# Shaping a minibinder against a STAS/SEC14 domain

A tryptophan, with its broad, flat ring, stands out on a helix at one side of this binding site. It belongs to the target, a STAS/SEC14 domain-containing protein from Gammaproteobacteria, which here faces a 70-residue minibinder. All structures and binding outcomes below are computational estimates, and none has been measured.

Target sequence: MANEYGVFNQGTVVLEYWAGEIGLQEMLDHEREQSQDTNIKEGSIVIADCREAVFSLSESEIQSICHSTLSRVGYQQKKVAIVINPHTWDIANNYSGYSWGSGNDVLCFHSHQAACAWLELDSDNVQKRLMNLKQVCLSQESFKE

Starting binder sequence: MEEITFTDADELLIYLFKKLKENPDLKFDLIYGDDVFTFRKPSNPEELQESIWRIEDIFEDASSVIVKIN

The two are predicted to dock like this:
């Protein structure tokens, strides 16, 4: 169970990697960490690689997380791309659906290449950075053993 | 009017996003077999998400899609 993120392009781009079983506590910890990160600028774009994650969240928990994220005063993300596999479709689609009424564009993709095209990011650069985040997650899992 | 053939949903999506950035008023006819799906700049994120999934669904049955700028 791991998640990591990196902040790039002077705070305007956030890359996230998620793996393993992810529950409410992991989501809340992530939200708290990002809300305290002064390197993330308002209106940043996000690409979250969730293809190796399994989310153990109820619908009410998804709503609560979405509402909490979107209710942060003075902090808005312009576009969020969630990269999923077919097994995470229902949860990711539910989350994006709750976000659409808020003025934020949260969309799901099956590949980082299409997500990058939508976000106007270099897909090779993003892939390299996502691989680095994965290695950080794997190192942290090994350390915890 | 240029016709371009795609065999992969990701490559088609990449092309569409690039072209809409260049000219947001473009409309595209995606032709597969006897069917046509018209794609244009979405009005909201829900419409865009539905279009992305529709395009991916087309490639589950069709081996290729011909794209014409309308």
């Amino acid at each position: 169970m791991a998640n990591e993120y990196g902040v790039f392009n002077q705070g305007t781009v956030v890359l996230e990697y998620w793996a393993g079983e992810i529950g409410l506590q992991e989501m809340l910890d992530h939200e708290r960490e990002q809300s305290q990160d002064t390197n993330i600028k308002e209106g940043s774009i996000v690409i979250a690689d969730c293809r190796e994650a399994v989310f153990s969240l109820s619908e009410s928990e998804i709503q609560s997380i979405c509402h909490s994220t979107l209710s942060r005063v003075g902090y808005q993300q312009k576009k969020v791309a969630i990269v999923i596999n077919p097994h995470t479709w229902d949860i990711a689609n539910n989350y994006s659906g709750y976000s659409w009424g808020s003025g934020n564009d949260v969309l799901c993709f099956h590949s980082h290449q299409a997500a990058c095209a939508w976000l106007e990011l270099d897909s090779d650069n993003v892939q390299k950075r996502l691989m680095n985040l994965k290695q950080v997650c794997l190192s942290q899992e090994s350390f915890k053993e | 009017m240029e016709e371009i053939t795609f065999t992969d949903a990701d490559e088609l999506l990449i092309y569409l996003f690039k072209k809409l950035k260049e000219n947001p008023d473009l409309k595209f006819d995606l032709i597969y077999g006897d069917d046509v799906f018209t794609f244009r700049k979405p009005s909201n994120p829900e419409e865009l998400q539905e279009s992305i999934w529709r395009i991916e669904d087309i490639f589950e049955d069709a081996s290729s899609v011909i794209v014409k700028i309308n």

That tryptophan is W100. The site continues along a target strand, D105 to F109, through loop residues H110 and S111, and onto a helix bearing A114, A117 and W118. The binder approaches with helix 1 (interface positions 10 to 21) and helix 2 (45 to 56). Substitutions are always in the binder, and each variant is compared with the baseline, the best design so far.

## 1. K21L + E46R + E56D

Problem: How does the starting design respond to K21L + E46R + E56D?

Solution: The variant is predicted to weaken binding. L21 still touches target E120, but has no charge to maintain lysine's salt bridge. R46 meets target W100 as glutamate did. The shorter D56 keeps a hydrogen bond to target H110 but stops packing against it. Either loss could contribute.

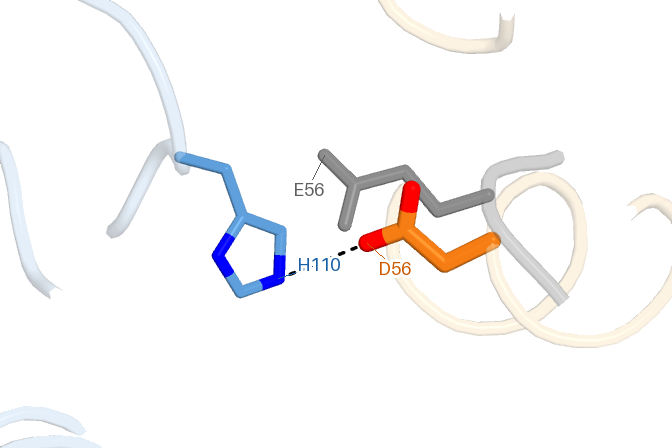
E56D beside target H110, with the old side chain gray, the new one orange and target residues blue. The close-ups each come from a single predicted structure, whose polar contacts are dashed; the discussion ignores those that don't recur across predictions.

## 2. E46Y + Q49M

Problem: What follows from E46Y + Q49M, both on helix 2?

Solution: A large loss is predicted, and the binder has no reliable placement. In the baseline, E46 lies against target W100, while Q49 fits among target W100, L107 and C108 and hydrogen-bonds to the C108 backbone. Methionine is a poor substitute for an amide in such a bond, though the bulky tyrosine may also interfere.

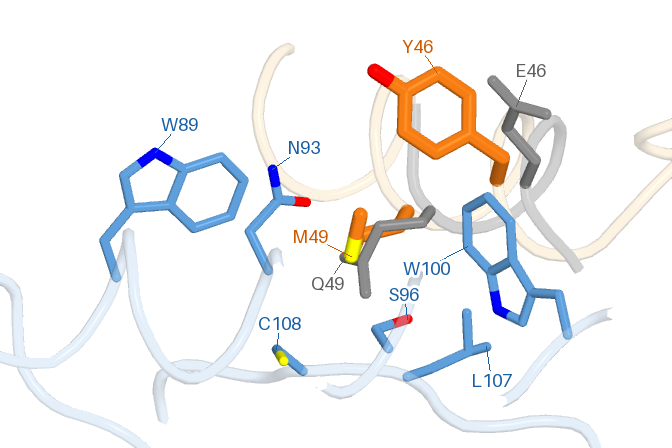
Q49M and E46Y near target W100, L107 and C108.

## 3. E46F + Q49V + W53M

Problem: Does helix 2 do better with E46F + Q49V + W53M?

Solution: The modelled interface deteriorates sharply, leaving the binding arrangement uncertain. Valine lacks glutamine's reach and polar tip. Methionine cannot reproduce the wide ring with which W53 covers target I84, W89, C108 and H110. Phenylalanine also removes the charge beside target W100, so there are several possible causes.

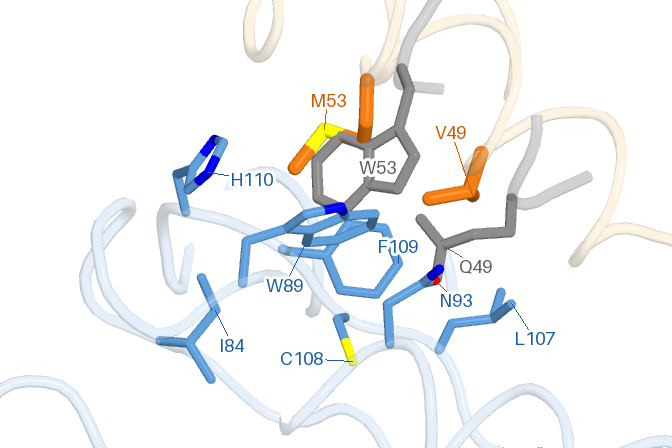
W53M and Q49V near target I84, W89, C108 and H110.

## 4. L13Y + L48M + Q49M

Problem: What about L13Y + L48M + Q49M, spanning both helices?

Solution: These substitutions are predicted to be severely damaging, and no dependable complex emerges. Baseline L13 rests on target A114, where tyrosine may be too large, and L48 nestles against target L107 and W118. Q49M recurs with different partners, raising suspicion about the missing amide.

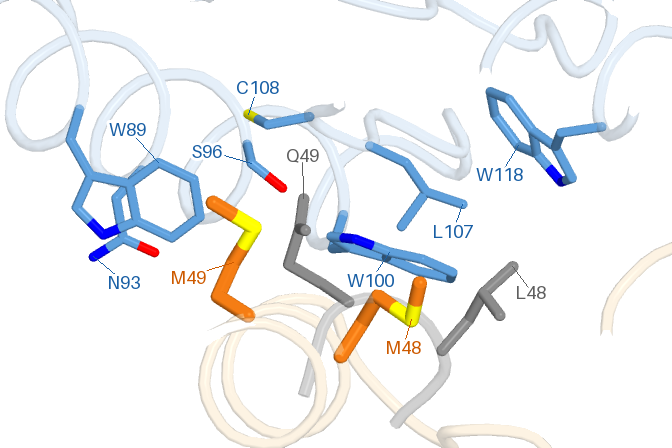
Q49M and L48M near target L107, C108 and W118.

## 5. L13F + Q49N

Problem: L13F + Q49N adds a ring and shortens an amide side chain. What is the effect?

Solution: The pair is predicted to diminish binding greatly, with no trustworthy pose to inspect. Asparagine is one carbon shorter than glutamine and may not reach the target's C108 backbone. Alternatively, phenylalanine may crowd target A114.

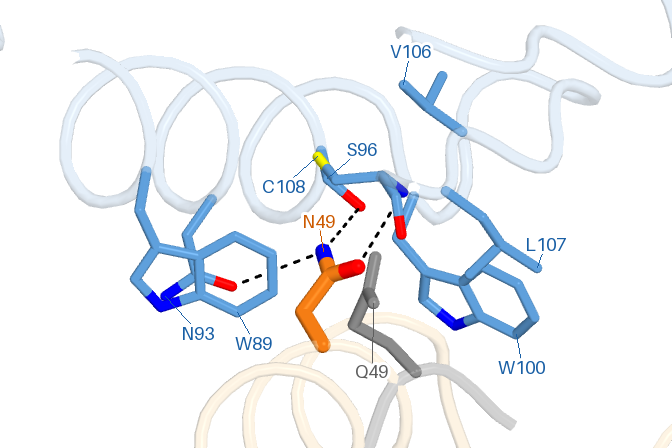
Q49N near target W100, L107 and C108.

## 6. K21R + Q49N + I52V

Problem: Each substitution in K21R + Q49N + I52V is conservative. How do they fare together?

Solution: The predicted loss is large, and the binder's position is again unresolved. Arginine preserves the charge that paired with target E120, but valine trims the side chain that met target F109, and asparagine shortens position 49. Similar chemistry may not suffice where reach matters.

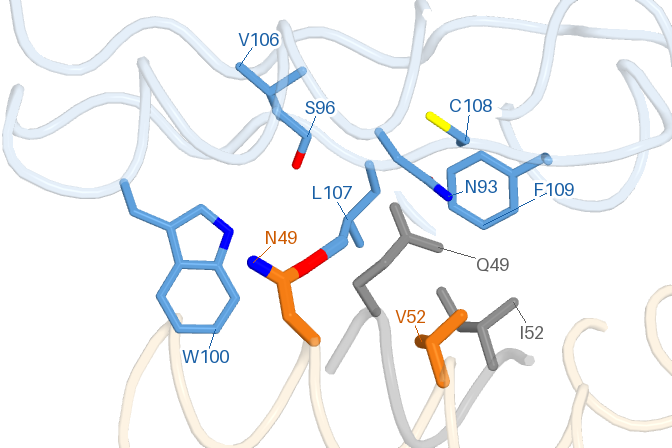
Q49N and I52V near target L107, C108 and F109.

## 7. K21E + E46R

Problem: What happens when K21E + E46R reverses a charge on each helix?

Solution: The modelled interface deteriorates. E21 stays against target E120, replacing a salt bridge with neighbouring negative charges that probably repel. R46 keeps the contact with target W100, but it also appears in variant 1 and could share responsibility.

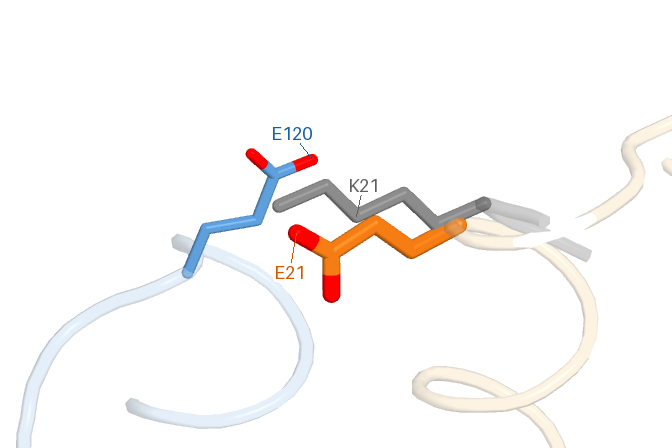
K21E beside target E120.

## 8. D10N + K21E + Q49E

Problem: How does D10N + K21E + Q49E, exchanging acids, amides and a base, compare?

Solution: It is predicted to weaken binding severely, and yields no convincing arrangement. Glutamate matches glutamine's length but cannot donate a hydrogen bond, which may matter at the target's C108 backbone. K21E risks repelling target E120, and D10N alters the partner of target S111. Every replacement of Q49 so far accompanies a large predicted loss, though none is tested alone.

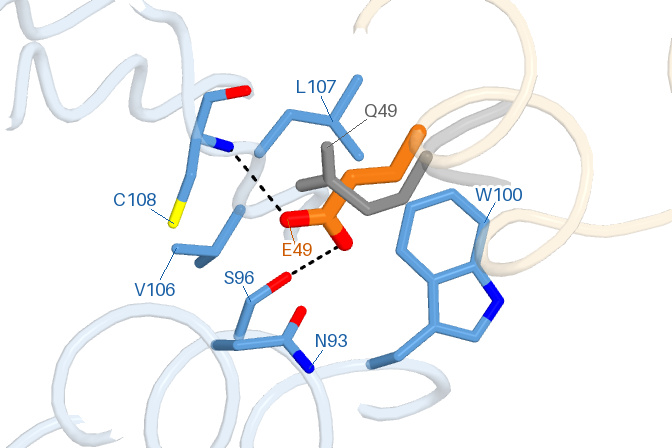
Q49E near target W100, L107 and C108.

## 9. I14V + K21L + P45T

Problem: What does I14V + K21L + P45T do?

Solution: The combination is predicted to be tolerated, performing about like the baseline, which is retained. V14 preserves isoleucine's contacts with target Q113 and A117. L21 gives up the salt bridge to target E120. T45 keeps proline's contacts with target W100 and D105, reaches L107 and hydrogen-bonds to D105, while binder D10 gains packing against target S111. Gains may offset losses, or the salt bridge may matter little.

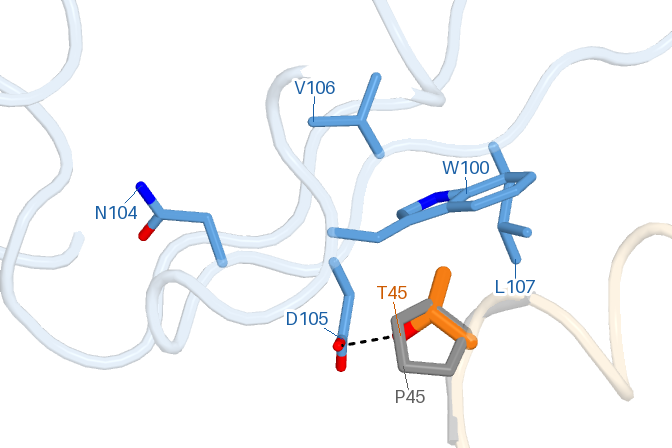
P45T near target W100, D105 and L107.

## 10. I14F + E56D

Problem: I14F + E56D enlarges one side chain and shortens another. Which way does the prediction move?

Solution: The pair is predicted to diminish binding. F14 touches target A117 but loses isoleucine's contact with Q113, so the rigid ring may fit this helix surface less well. D56 keeps both packing and hydrogen bonding with target H110 this time, although its contribution cannot be excluded.

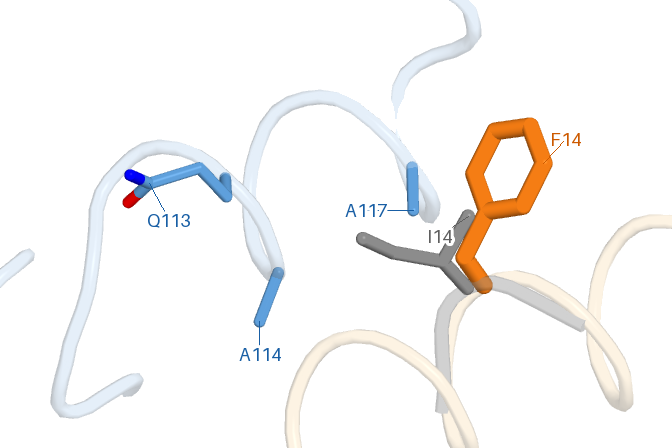
I14F near target Q113, A114 and A117.

## 11. P45I + E46D + E56G

Problem: How does P45I + E46D + E56G, at the two ends of helix 2's binding face, turn out?

Solution: This variant is predicted to be damaging. I45 adds target L107 to proline's contacts, and D46 still meets target W100. However, G56 has no side chain to engage target H110, and binder L48 loses touch with target W118. Glycine also favors helices poorly, so it may loosen this end.

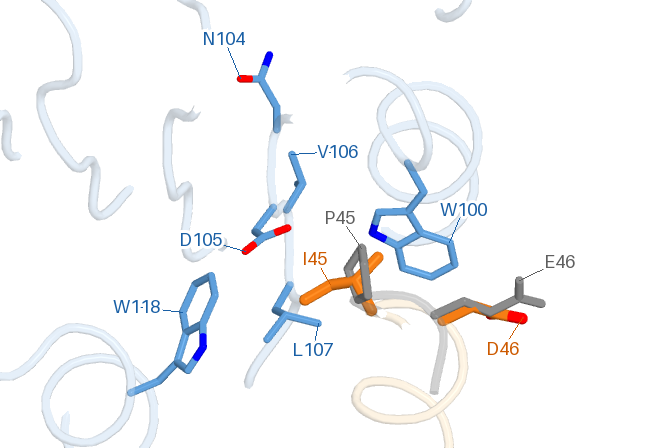
P45I and E46D near target W100, D105 and L107.

## 12. F17V + K21R + L48A

Problem: What results from F17V + K21R + L48A, which shrinks two nonpolar residues and swaps a base?

Solution: The result is a predicted loss. F17 spans target F109, A117 and W118, whereas V17 reaches only A117. A48 keeps target L107 but also abandons W118. R21 retains the salt bridge to target E120 and adds a hydrogen bond to the A117 backbone, apparently too little to repay the uncovered aromatic surface.

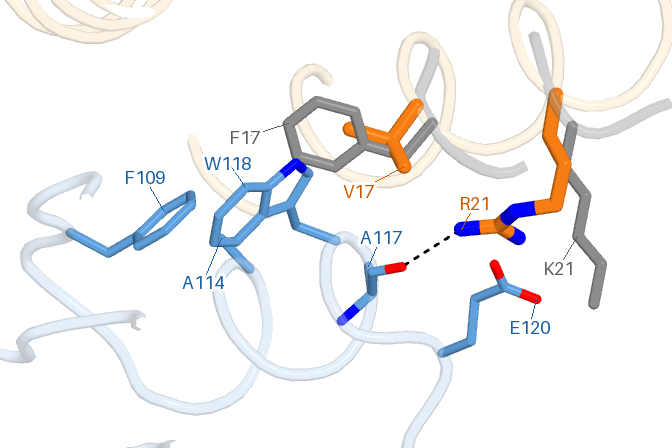
F17V and K21R near target F109, A117, W118 and E120.

## 13. D10S + E56Y

Problem: What happens when D10S + E56Y removes two negative charges?

Solution: The pair is predicted to strengthen binding and becomes the baseline. S10 preserves the hydrogen bond to target S111. Where glutamate engaged only target H110, Y56 packs against both F109 and H110 and hydrogen-bonds to the H110 backbone. Binder W53 also gains a hydrogen bond to target N93. Tyrosine's ring and hydroxyl plausibly suit this junction of strand and loop, but serine may contribute too.

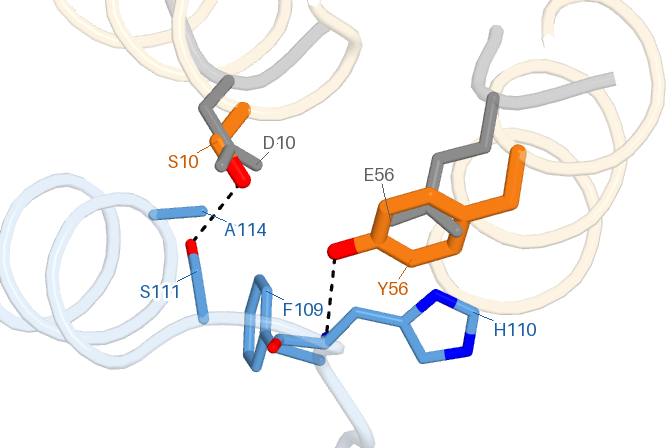
E56Y and D10S near target F109, H110 and S111.

## 14. L13K + F17Q

Problem: Starting from this baseline, how does making helix 1 more polar with L13K + F17Q fare?

Solution: The modelled interface deteriorates drastically, and the binder cannot be placed with confidence. L13 and F17 cover a nonpolar target patch formed by F109, A114, A117 and W118. Burying a charge and an amide there would probably strip them of water without supplying good partners.

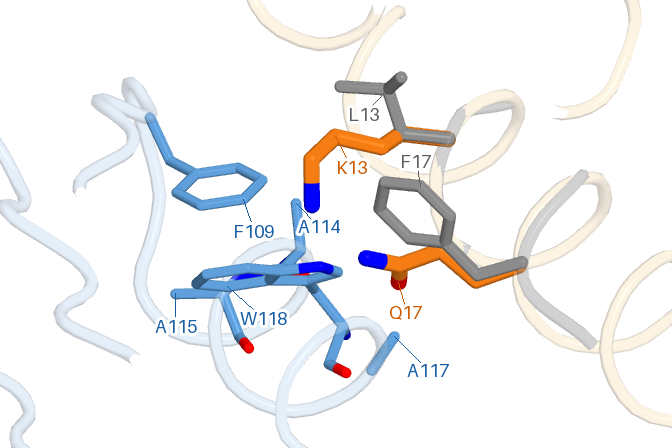
F17Q and L13K laid onto the earlier design's pose, near target F109, A114, A117 and W118.

## 15. K21R + L48V + Y56H

Problem: What is the effect of K21R + L48V + Y56H?

Solution: A large loss is predicted. H56 still packs and hydrogen-bonds with target H110, but lacks tyrosine's F109 contact and backbone bond. The shorter V48 touches target L107 without reaching W118. R21 bonds to the target's A117 backbone and touches E120, but the salt bridge is gone. As in variant 12, reduced coverage of the target's rings is a plausible cause.

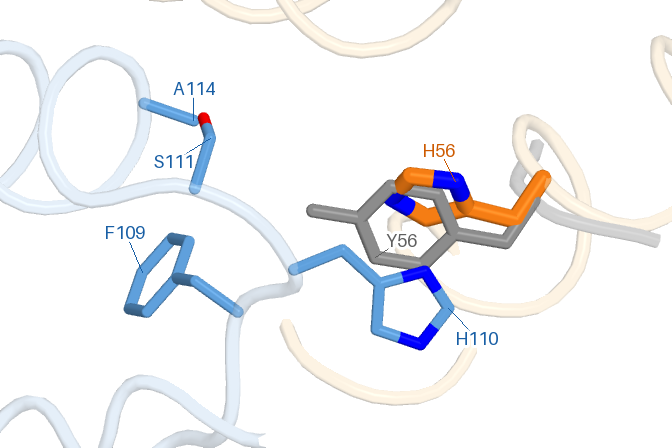
Y56H near target F109, H110 and S111.

## 16. K21Q + P45A + E46Q

Problem: How does K21Q + P45A + E46Q, trading two charges for amides and proline for alanine, compare?

Solution: The variant is predicted to boost binding and becomes the baseline. Q21 still touches target E120, exchanging the salt bridge for a hydrogen bond to the A117 backbone. A45 and Q46 keep their predecessors' contacts, both with target W100 and A45 also with D105. The contacts do not fully explain the gain, since R21 makes that backbone bond in poorer variants. Removing negative charge near target D105 might help.

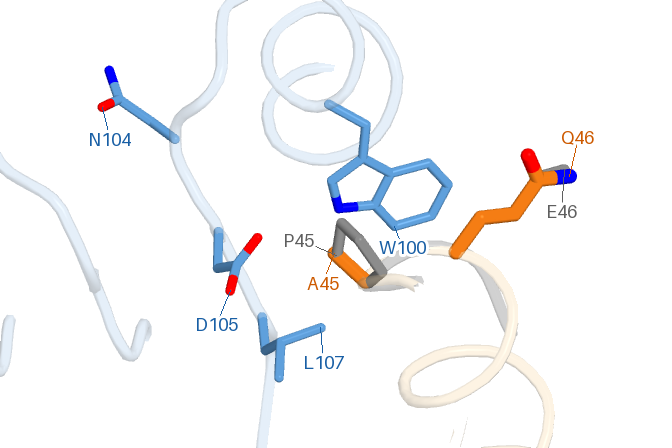
P45A and E46Q near target W100, D105 and L107.

## 17. S10D + D25K

Problem: S10D + D25K restores one aspartate and replaces another in a binder loop. What follows?

Solution: The pair is predicted to be highly damaging, with no reliable pose. Baseline contacts offer little explanation: aspartate at 10 hydrogen-bonds to target S111 in the starting design, just as serine does now, and D25 has no persistent contact with the target. An indirect effect of either charge change is possible.

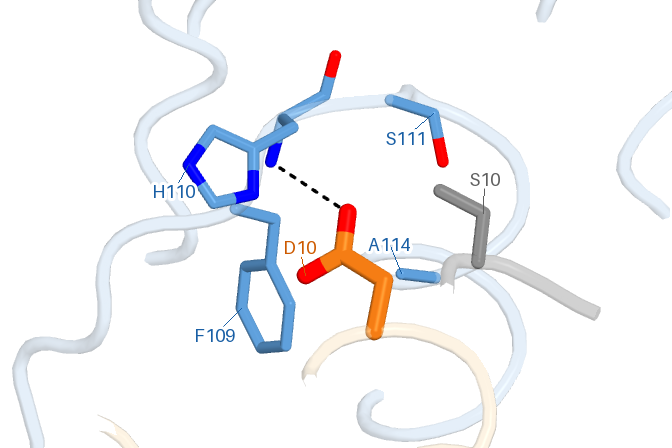
S10D near target H110, S111 and A114.

## 18. F17L + I52A

Problem: What does F17L + I52A do, keeping both positions nonpolar but smaller?

Solution: It is predicted to weaken binding greatly. L17 retains target A117 and W118 but loses F109, and A52 gives up isoleucine's F109 contact without finding another. Binder L13 shifts from target A114 to F109, while binder I14 picks up A114. This rearrangement apparently cannot replace the original fit around F109.

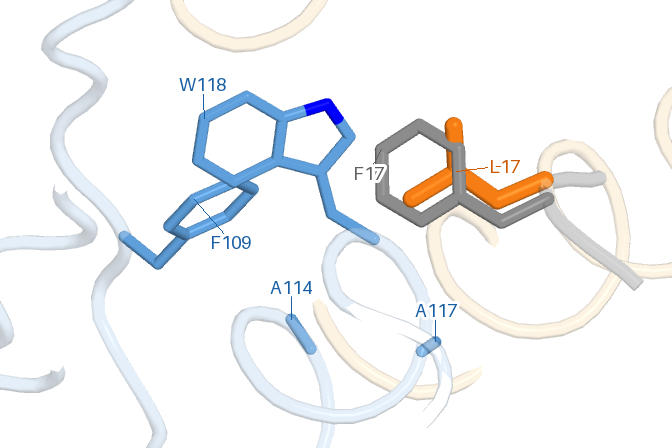
F17L near target F109, A117 and W118.

## The final design

The best design is variant 16, carrying D10S + K21Q + P45A + E46Q + E56Y. Its interface is confidently modelled, with a large predicted gain over the start.

Final binder sequence: MEEITFTDASELLIYLFKKLQENPDLKFDLIYGDDVFTFRKPSNAQELQESIWRIYDIFEDASSVIVKIN

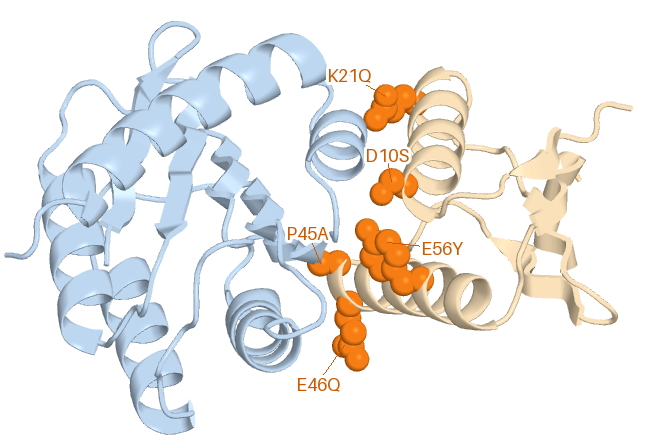
The final complex, with the target pale blue, the binder pale orange and side chains that differ from the start as orange spheres.

## What this target wants

Because substitutions always come in groups, preferences at individual positions are inferences. The predictions favor full coverage of the target's nonpolar patch: binder L13 on A114, a branched aliphatic residue at 14 on Q113 and A117, F17 across F109, A117 and W118, L48 on L107 and W118, and I52 on F109.

They also favor well-placed polar groups on helix 2. Binder Q49 has the length and amide to bond with the target's C108 backbone. Binder W53 covers target W89, C108 and H110 while bonding to N93, and Y56 joins packing on target F109 with a bond to the H110 backbone. At the rim, the best model uses neutral residues: S10 beside target S111, Q21 beside E120, and A45 and Q46 beside W100. The salt bridge to E120 appears dispensable.

The predictions argue against replacing Q49, shrinking positions 17, 48, 52 or 56, making 13 and 17 polar, introducing rings at 13 or 14, and setting an acid opposite target E120.